Designing a minibinder against DNA polymerase III subunit psi

How can a small protein cover a nonpolar patch that is bordered by positive charges? This site on DNA polymerase III subunit psi from Agarivorans sets aliphatic side chains and a tryptophan among several lysines and an arginine. A binder has to fit the nonpolar surface while accommodating charged groups that are costly to remove from water.

Target sequence: MMIDKQARQYLQEMDIDVWLKRATPVSKTLRASQSWPLVLIIEPAVLEQHLALFKGIVAAMKLEWADIHICSAAHFPEAIDSWVLWADPLNTAPKHSKILFCDPQQLASDKQAKRILWQQICAQILKQA

Starting minibinder, 87 residues: SRAGRRLADELISQAHFMFAGDPEARRLAIRVARDFERRYARSGGRSPADVAIETMEEWARRSRGRDREVVEDEYEMFLEDKELLLA

Co-folded model of the target and the binder:
């Protein structure tokens, strides 16, 4: 989805760095030089049900919650070079080379699912030895 | 003790991930990681992984009930991560 002129003007007018970091930034500096350290694709209602889980994942990656980009599958930003955590098993992900998948309900209730995802994050995103 | 700090930070990150939603379990796992860091700093050049294993084994032996389950889960996760890193 492209951000229309009204939404862009609103974001620029509210150019409070904290808010812009939770939405797609529109400042020329952020657009030109910044990629998010992580993009989380998740439906808002699902995130609210699993908020502690995803805050824990982000903290485990040593990232600030305010610095990651969170949006639904329908608003997946195109042309990004960020790692994507696709937490929406009901929707087909676009082609993206830096992508990991999880099912929030399975992840919340299954220790092995957490283990597998953590191993993937360490091996592929954090590249820890 | 830079290597000890690095491994303790990794154990703390693991605790945040695995025990999200369970603050008591997370706090316990973090205490184990801090105890490892202290033990490693006094170890005189032992392997960080070996000291971490011994620390978790001692905590598991001294813990009961839910606390032991938490420490054993942490221990199993650490052993599996060690195998993954060595592969």
């Amino acid at each position: 989805m492209m951000i229309d002129k009204q939404a862009r003007q609103y974001l620029q007018e509210m150019d409070i760095d904290v808010w812009l970091k939770r939405a797609t930034p529109v400042s020329k500096t952020l657009r030109a030089s910044q990629s998010w350290p992580l993009v989380l694709i998740i439906e808002p209602a699902v995130l609210e049900q699993h908020l502690a889980l995803f805050k824990g994942i982000v903290a485990a990656m040593k990232l600030e919650w305010a610095d990651i980009h969170i949006c639904s599958a329908a608003h997946f930003p195109e042309a990004i070079d960020s790692w994507v955590l696709w937490a929406d098993p009901l929707n087909t992900a676009p082609k993206h080379s830096k992508i990991l998948f999880c099912d929030p309900q399975q992840l919340a209730s299954d220790k092995q699912a957490k283990r597998i995802l953590w191993q993937q994050i360490c091996a592929q995103i954090l590249k820890q030895a | 003790s830079r290597a000890g700090r690095r491994l303790a930070d990794e154990l703390i990150s693991q605790a945040h991930f695995m025990f999200a939603g369970d603050p008591e379990a997370r706090r316990l796992a973090i205490r184990v990681a801090r105890d490892f860091e202290r033990r490693y700093a006094r170890s005189g050049g032992r392997s960080p992984a070996d000291v971490a294993i011994e620390t978790m084994e001692e905590w598991a032996r001294r813990s009961r009930g839910r606390d032991r389950e938490v420490v054993e889960d942490e221990y199993e996760m650490f052993l599996e991560d060690k195998e993954l890193l060595l592969a």

All structures and changes in binding described here come from computation, and none has been checked by experiment.

At the start, binder helix 1 lays Ser13, His16 and Phe17 against the surface around target Ala60, while binder helix 4 presents Asp73, Met77, Glu80 and Asp81 to target Lys111 and Arg115. Each variant mutates the best binder so far, called the incumbent, and is compared with it.

Variant 1. What happens with valine in place of Met77 and tyrosine in place of Leu84, both in helix 4? Prediction: Binding is expected to stay about the same, and the starting design remains the incumbent. Valine rests against target Arg115 as methionine does, and neither leucine nor tyrosine at position 84 keeps a steady hold on the target.

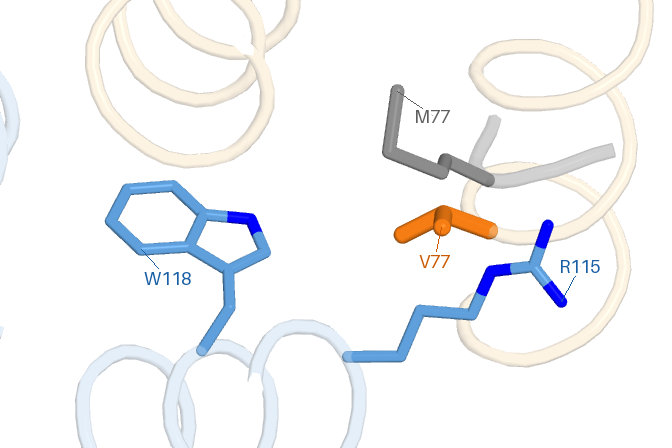
Valine in place of Met77 near target Arg115 and Trp118, with the old side chain gray, the new one orange and target residues blue. These views use one predicted model apiece and draw its polar contacts as dashes; the text counts only contacts that most of the models share.

Variant 2. How does helix 4 respond to leucine in place of Asp73 and proline in place of Asp81? Prediction: This variant is far inferior by the score and is dropped. The aspartates form salt bridges with target Lys111 and Arg115, respectively, whereas the variant cannot be placed reliably on the target. Lost charge pairing and distortion of the helix by proline are both plausible causes.

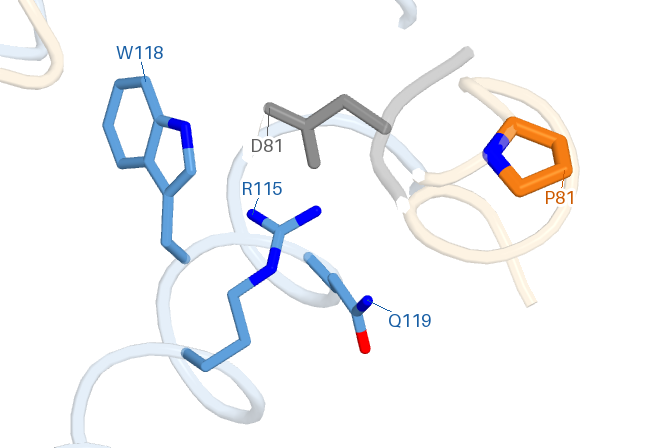
Proline in place of Asp81, with the variant laid onto the earlier design's pose beside target Arg115, Trp118 and Gln119.

Variant 3. What follows from two loop mutations, glutamate in place of Gly21 and glutamine in place of Ala87? Prediction: Computed affinity increases greatly, and both mutations enter the incumbent. Gly21 only grazes target Ala52, but Glu21 lies against target Leu53 and forms a salt bridge with target Lys114. Gln87 hydrogen-bonds to target Lys127, where alanine has no lasting contact. Both appear to give polar partners to lysines at the rim, though their contributions cannot be separated here.

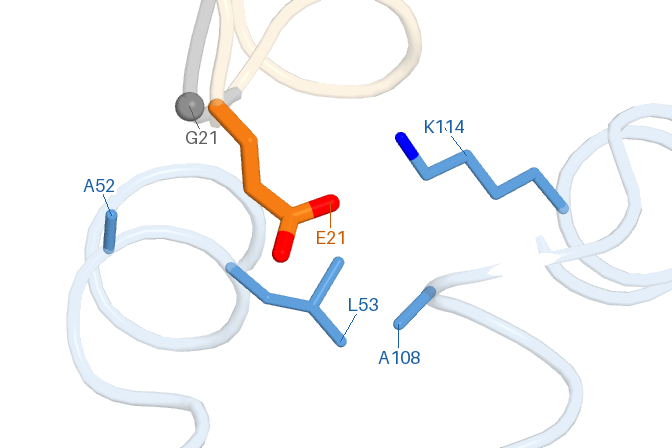
Glutamate in place of Gly21, with target Ala52, Leu53 and Lys114.

Variant 4. What is the effect of leucine in place of Phe17 in helix 1, with asparagine in place of Asp81 in helix 4? Prediction: The pair is predicted to boost binding greatly and is carried forward. Leu17 keeps phenylalanine's contacts with target Ile57, Leu117 and Trp118, but not Ala60 or Lys114. Asn81 gives up a salt bridge to target Arg115 and a hydrogen bond to target Gln119, and binder Met18 loses a backbone hydrogen bond to target Lys114. In exchange, binder Glu10 pairs with target Lys62, binder Gln14 hydrogen-bonds to target Trp118, and binder Leu84 meets target Cys122. Together the mutations may let both helices settle more favorably.

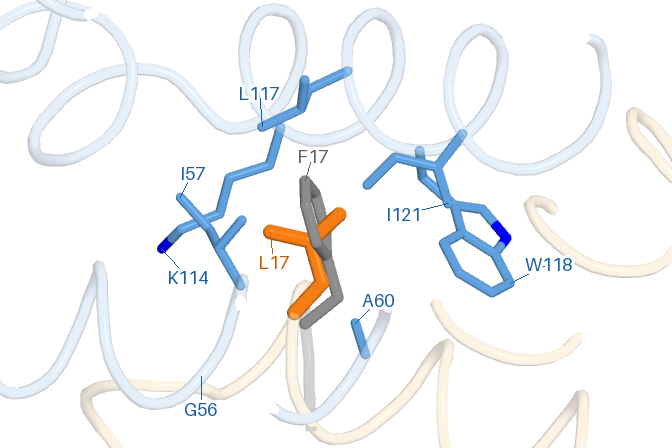
Leucine in place of Phe17, among target Ile57, Ala60, Leu117 and Trp118.

Variant 5. How do isoleucine in place of Leu17 and glutamate in place of Leu85 fare? Prediction: They are about level with the incumbent by the score and are not kept. Ile17 retains leucine's partners and adds target Ala60, while Glu85 in helix 4 loses a faint touch on target Trp118 and Cys122. The binder gains packing on target Gln119 but loses its Glu10 salt bridge and Gln14 hydrogen bond, so the changes may offset each other.

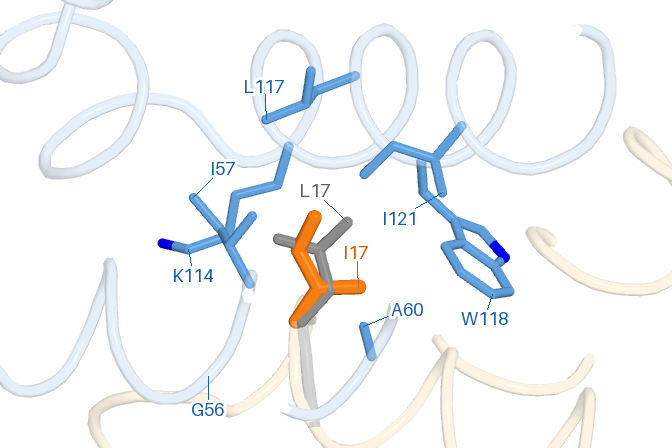
Isoleucine in place of Leu17, among target Ile57, Ala60, Leu117 and Trp118.

Variant 6. What does valine in place of Met77 do on its own? Prediction: Modelled affinity increases, making this the new incumbent. Methionine touches target Arg115 and Trp118; valine touches only Arg115, and binder Leu17 now reaches target Ala60 and Lys114. The shorter side chain may let helix 1 sit closer. Variant 1 shows no gain with the same mutation, so the benefit seems to depend on the surrounding sequence.

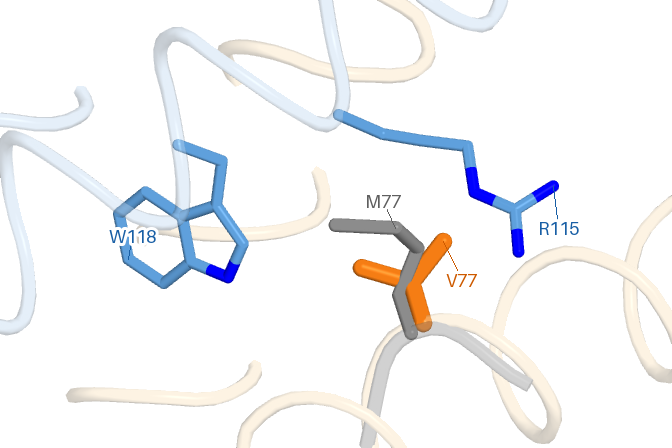
Valine in place of Met77, beside target Arg115 and Trp118.

Variant 7. What results from aspartate in place of Asn81 and arginine in place of Leu84? Prediction: These helix 4 mutations are predicted to diminish binding, and the incumbent stands. Asn81 lies against target Gln119, and Leu84 against target Cys122 and Ala123, whereas their replacements merely brush Gln119. The binder's polar links to target Lys62 and Trp118 also disappear. Charged groups may suit this uncharged stretch poorly, but either mutation could be responsible.

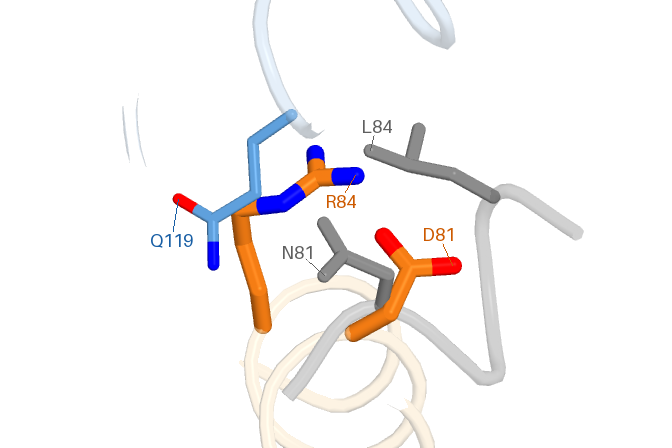
Arginine in place of Leu84 and aspartate in place of Asn81 near target Gln119, with the old binder laid onto the new pose.

Variant 8. How does tyrosine in place of His16 in helix 1 compare? Prediction: It is predicted to be harmless, with no gain to carry forward. Either ring lies against target Ala59 and Ala60, and the larger one finds no new partner.

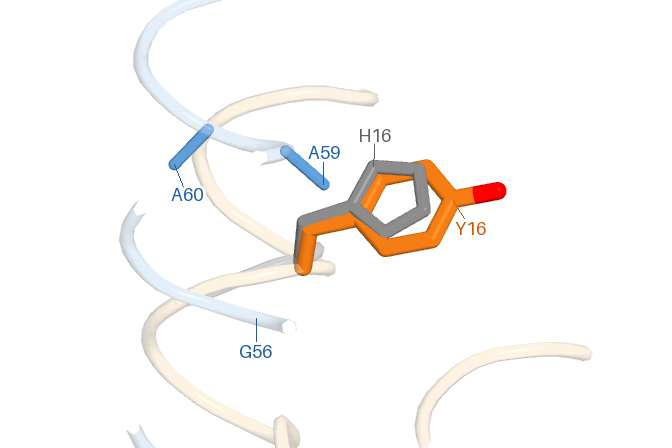
Tyrosine in place of His16, with target Gly56, Ala59 and Ala60.

Variant 9. What comes of alanine in place of Ser13 and glutamate in place of Asp73? Prediction: Expected affinity hardly moves, so the incumbent stays. Ala13 still contacts target Ala60 and Trp118 but cannot make serine's hydrogen bond to the Ala60 backbone. The salt bridge from position 73 shifts from target Lys111 to Arg115. Neither original polar link appears essential.

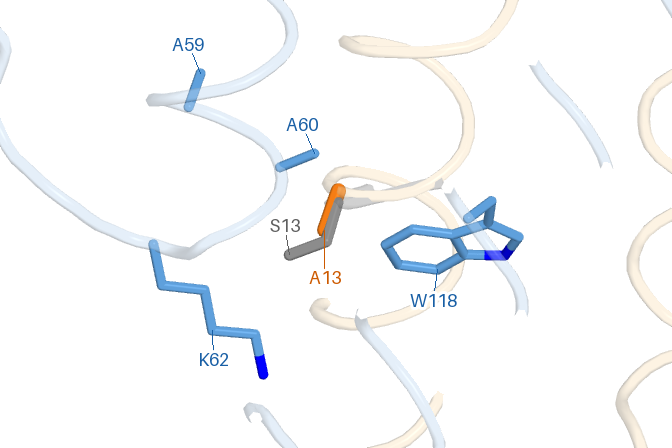
Alanine in place of Ser13, near target Ala60, Lys62 and Trp118.

Variant 10. What happens with phenylalanine in place of Leu17 and tyrosine in place of Asn81? Prediction: Computed affinity decreases sharply, and the pair is discarded. Phe17 adds target Ile121 to leucine's partners. Tyr81 keeps target Gln119, adds target Trp118 and hydrogen-bonds to the backbone of target Arg115. However, binder Gln14 loses its hydrogen bond to Trp118, and binder Leu85 its packing on target Cys122. The bulky rings may gain local contacts at the expense of the overall fit.

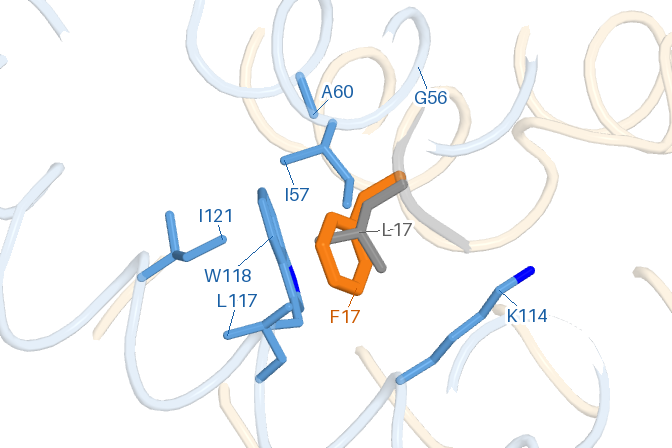
Phenylalanine in place of Leu17, among target Ile57, Leu117, Trp118 and Ile121.

Variant 11. How does helix 1 respond to glutamate in place of Ser13 and isoleucine in place of Leu17? Prediction: The variant is inferior by the score and is set aside. Glu13 trades serine's hydrogen bond to target Ala60 for a salt bridge with target Lys62, while binder Glu10 switches from that lysine to target Lys127. Ile17 loses contact with target Lys114. Since isoleucine is tolerated in variant 5, suspicion falls on the larger, charged residue at position 13, although it is not tested alone.

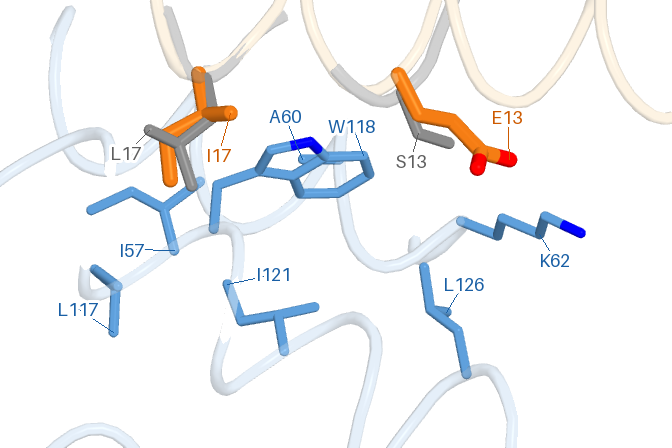
Isoleucine in place of Leu17 and glutamate in place of Ser13, with target Ile57, Ala60, Lys62 and Trp118.

Variant 12. What does tryptophan in place of Asp9 in helix 1 do? Prediction: Modelled binding is essentially unchanged, and Asp9 stays. Tryptophan leans on target Lys62, which aspartate scarcely reaches, but binder Ser13 loses its hydrogen bond to target Ala60. The exchange appears roughly even.

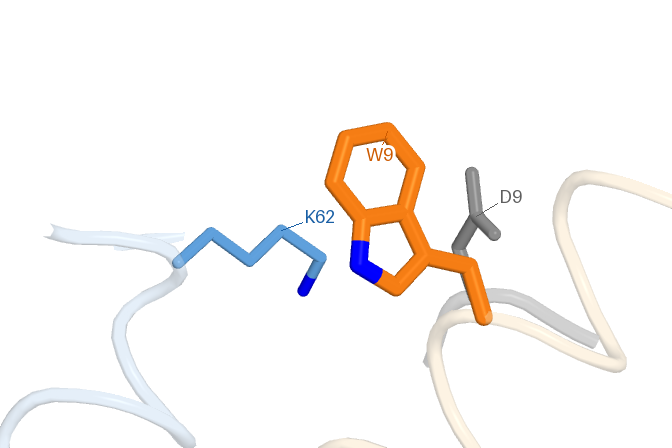
Tryptophan in place of Asp9, beside target Lys62.

Variant 13. What follows from asparagine in place of Glu10 in helix 1 and aspartate in place of Glu80 in helix 4? Prediction: The variant is neither superior nor inferior by the score and is not adopted. A hydrogen bond from Asn10 replaces the salt bridge to target Lys62. The shorter Asp80 loses the bridge to target Arg115, but binder Asp73 takes one up, suggesting that neighboring acids can cover for each other.

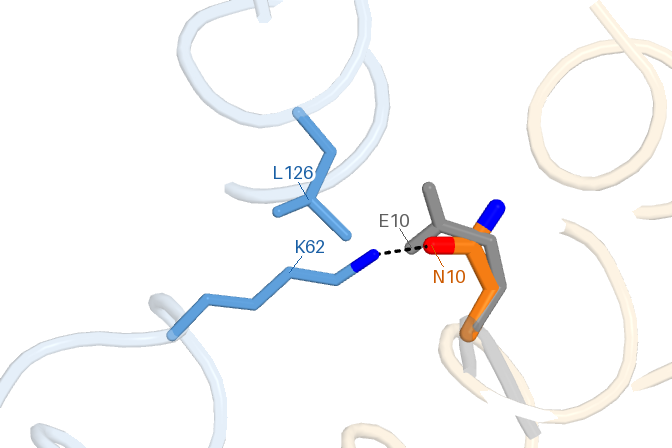
Asparagine in place of Glu10, with target Lys62 and Leu126.

Variant 14. What is the effect of aspartate in place of Asn81 alone? Prediction: The mutation is predicted to be harmful, so Asn81 remains. Packing against target Gln119 gives way to glancing contacts with target Trp118, Gln119 and Cys122. Binder Gln14 loses its hydrogen bond, and binder Leu17 loses target Ala60 and Lys114. Because the two side chains are similar in size, the likely cost is a charge that finds no salt bridge in this pose. This mutation could also account for the result of variant 7.

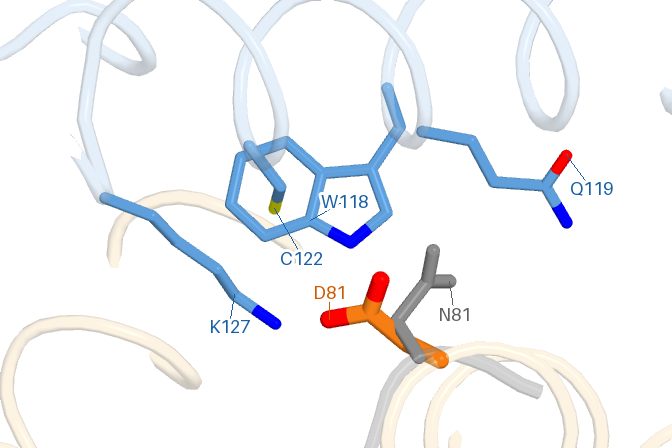
Aspartate in place of Asn81, near target Trp118, Gln119 and Cys122.

Variant 15. How does aspartate in place of Glu10 compare? Prediction: Computed affinity holds about steady, leaving the incumbent in place. The shorter acid still forms the salt bridge with target Lys62, perhaps because lysine is flexible enough to meet either length.

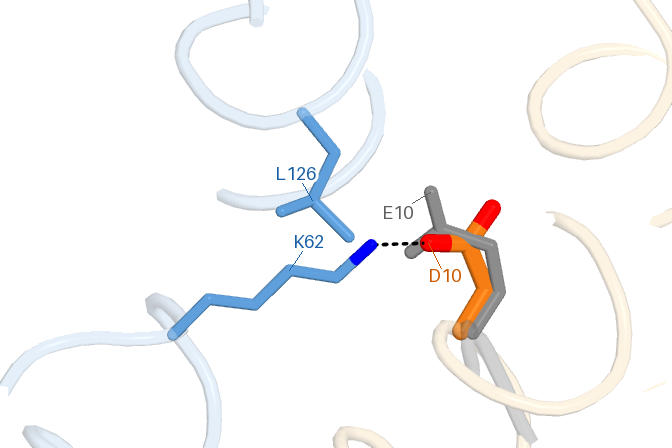
Aspartate in place of Glu10, with target Lys62 and Leu126.

Variant 16. What results from tyrosines in place of both Glu10 and Gln14 in helix 1? Prediction: They are predicted to be harmless but no more, and neither is kept. Tyr10 leaves target Lys62 to binder Asp9, lies on target Cys122 and Leu126, and makes a backbone hydrogen bond with target Trp118. Tyr14 still rests on Trp118 but hydrogen-bonds to target Arg115 instead. Some packing by binder Ser13, Leu17 and Glu21 is lost, possibly cancelling the gains.

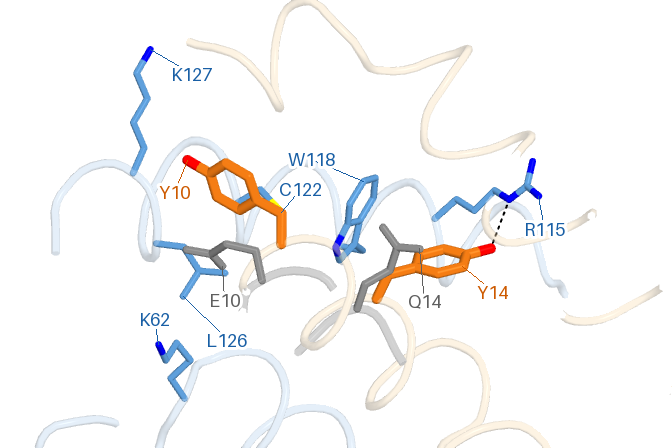
Tyrosines in place of Glu10 and Gln14, with target Lys62, Arg115, Trp118, Cys122 and Leu126.

Variant 17. How do phenylalanine in place of Met18 in helix 1 and arginine in place of Leu84 fare? Prediction: Expected affinity decreases, and the incumbent is retained. Phe18 keeps methionine's contacts with target Lys114 and Arg115, adding a backbone hydrogen bond to Lys114 and packing on target Trp118. Arg84 loses leucine's fit against target Cys122 and Ala123, and the polar links from binder Glu10 and Gln14 vanish. The resemblance to variant 7 points toward arginine, but neither variant isolates it.

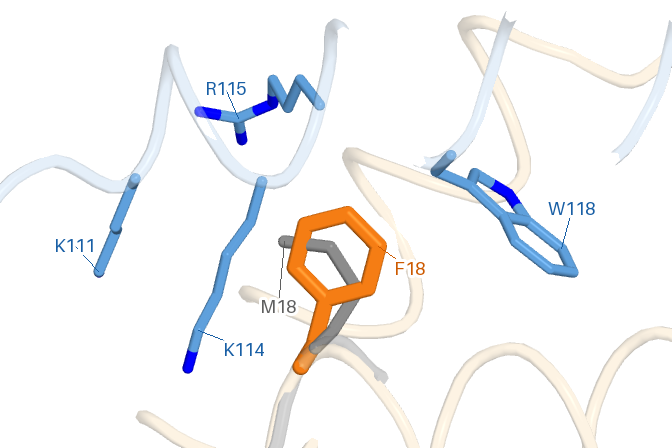
Phenylalanine in place of Met18, near target Lys114, Arg115 and Trp118.

Variant 18. What comes of arginine in place of Glu76 in helix 4 and asparagine in place of the terminal Gln87? Prediction: The variant roughly ties by the score and is not carried forward. A salt bridge with target Arg115 becomes a close approach of like charges, and Asn87 loses glutamine's faint contact with target Lys127. The contacts do not explain why the charge reversal goes unpenalized.

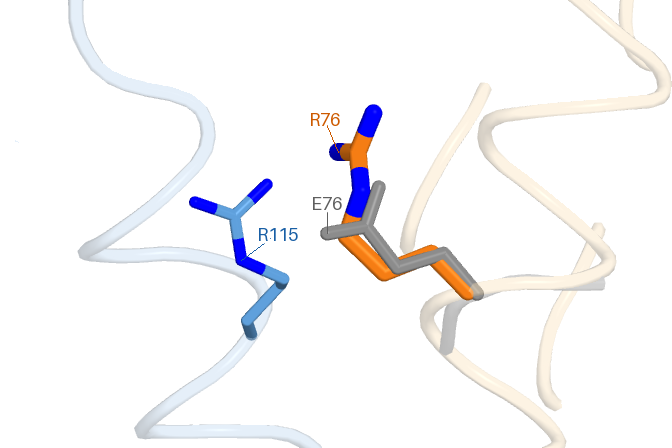
Arginine in place of Glu76, beside target Arg115.

Variant 19. What happens with phenylalanine in place of Gln14 and arginine in place of the loop residue Ala20? Prediction: The pair is predicted to diminish binding greatly and is rejected. Phe14 touches target Trp118 without glutamine's hydrogen bond. Arg20 keeps alanine's contact with target Leu53 but brings positive charge near target Lys114, and binder Arg6 ends up near target Lys127. Repulsion and the lack of a polar group at position 14 may both contribute.

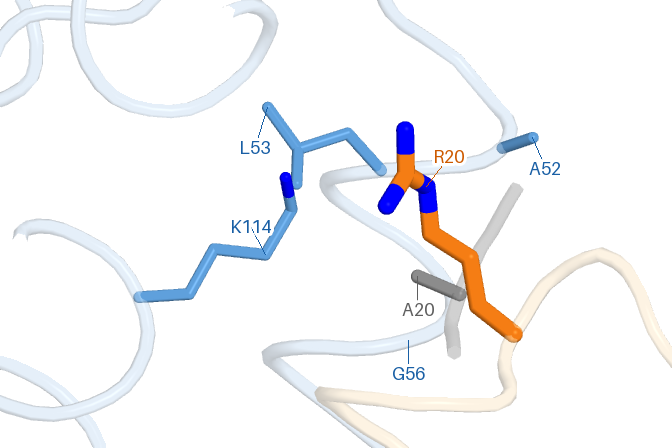
Arginine in place of Ala20, with target Ala52, Leu53 and Lys114.

The best design overall is variant 6, far superior to the start by the score and with a confidently modelled interface. It carries the substitutions to Leu17, Glu21, Val77, Asn81 and Gln87.

Final sequence: SRAGRRLADELISQAHLMFAEDPEARRLAIRVARDFERRYARSGGRSPADVAIETMEEWARRSRGRDREVVEDEYEVFLENKELLLQ

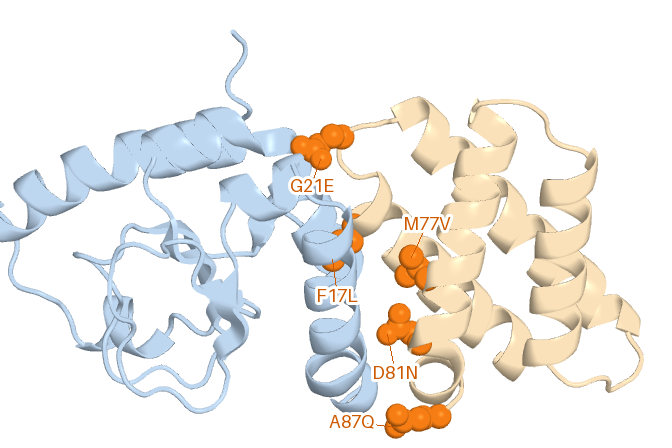
The whole final complex, with the target pale blue, the binder pale orange and side chains that differ from the start as orange spheres.

What does this target want from a binder? At the center, the predictions favor a medium-sized aliphatic side chain at binder position 17, facing target Ile57, Leu117 and Trp118. Around it they favor small residues at positions 13 and 20 and a hydrogen-bonding one at 14. On helix 4, they favor compact valine at 77 against target Arg115, neutral asparagine at 81 against target Gln119, and leucine at 84 against target Cys122 and Ala123. The preferences at 77 and 81 rest on single mutations, while the others are inferred from pairs.

At the rim, the predictions favor acidic partners for the target's positive charges, notably binder Glu21 beside target Lys114, although its gain is shared with Gln87. The binder's acids at 10, 73, 76 and 80 also form salt bridges, but each tolerates replacement. The combinations to avoid, by the same predictions, are proline at 81 with loss of the acid at 73, aromatic rings at both 17 and 81, and arginine at 20 with phenylalanine at 14. Aspartate at 81 is disfavored too, as are, less certainly, glutamate at 13 and arginine at 84.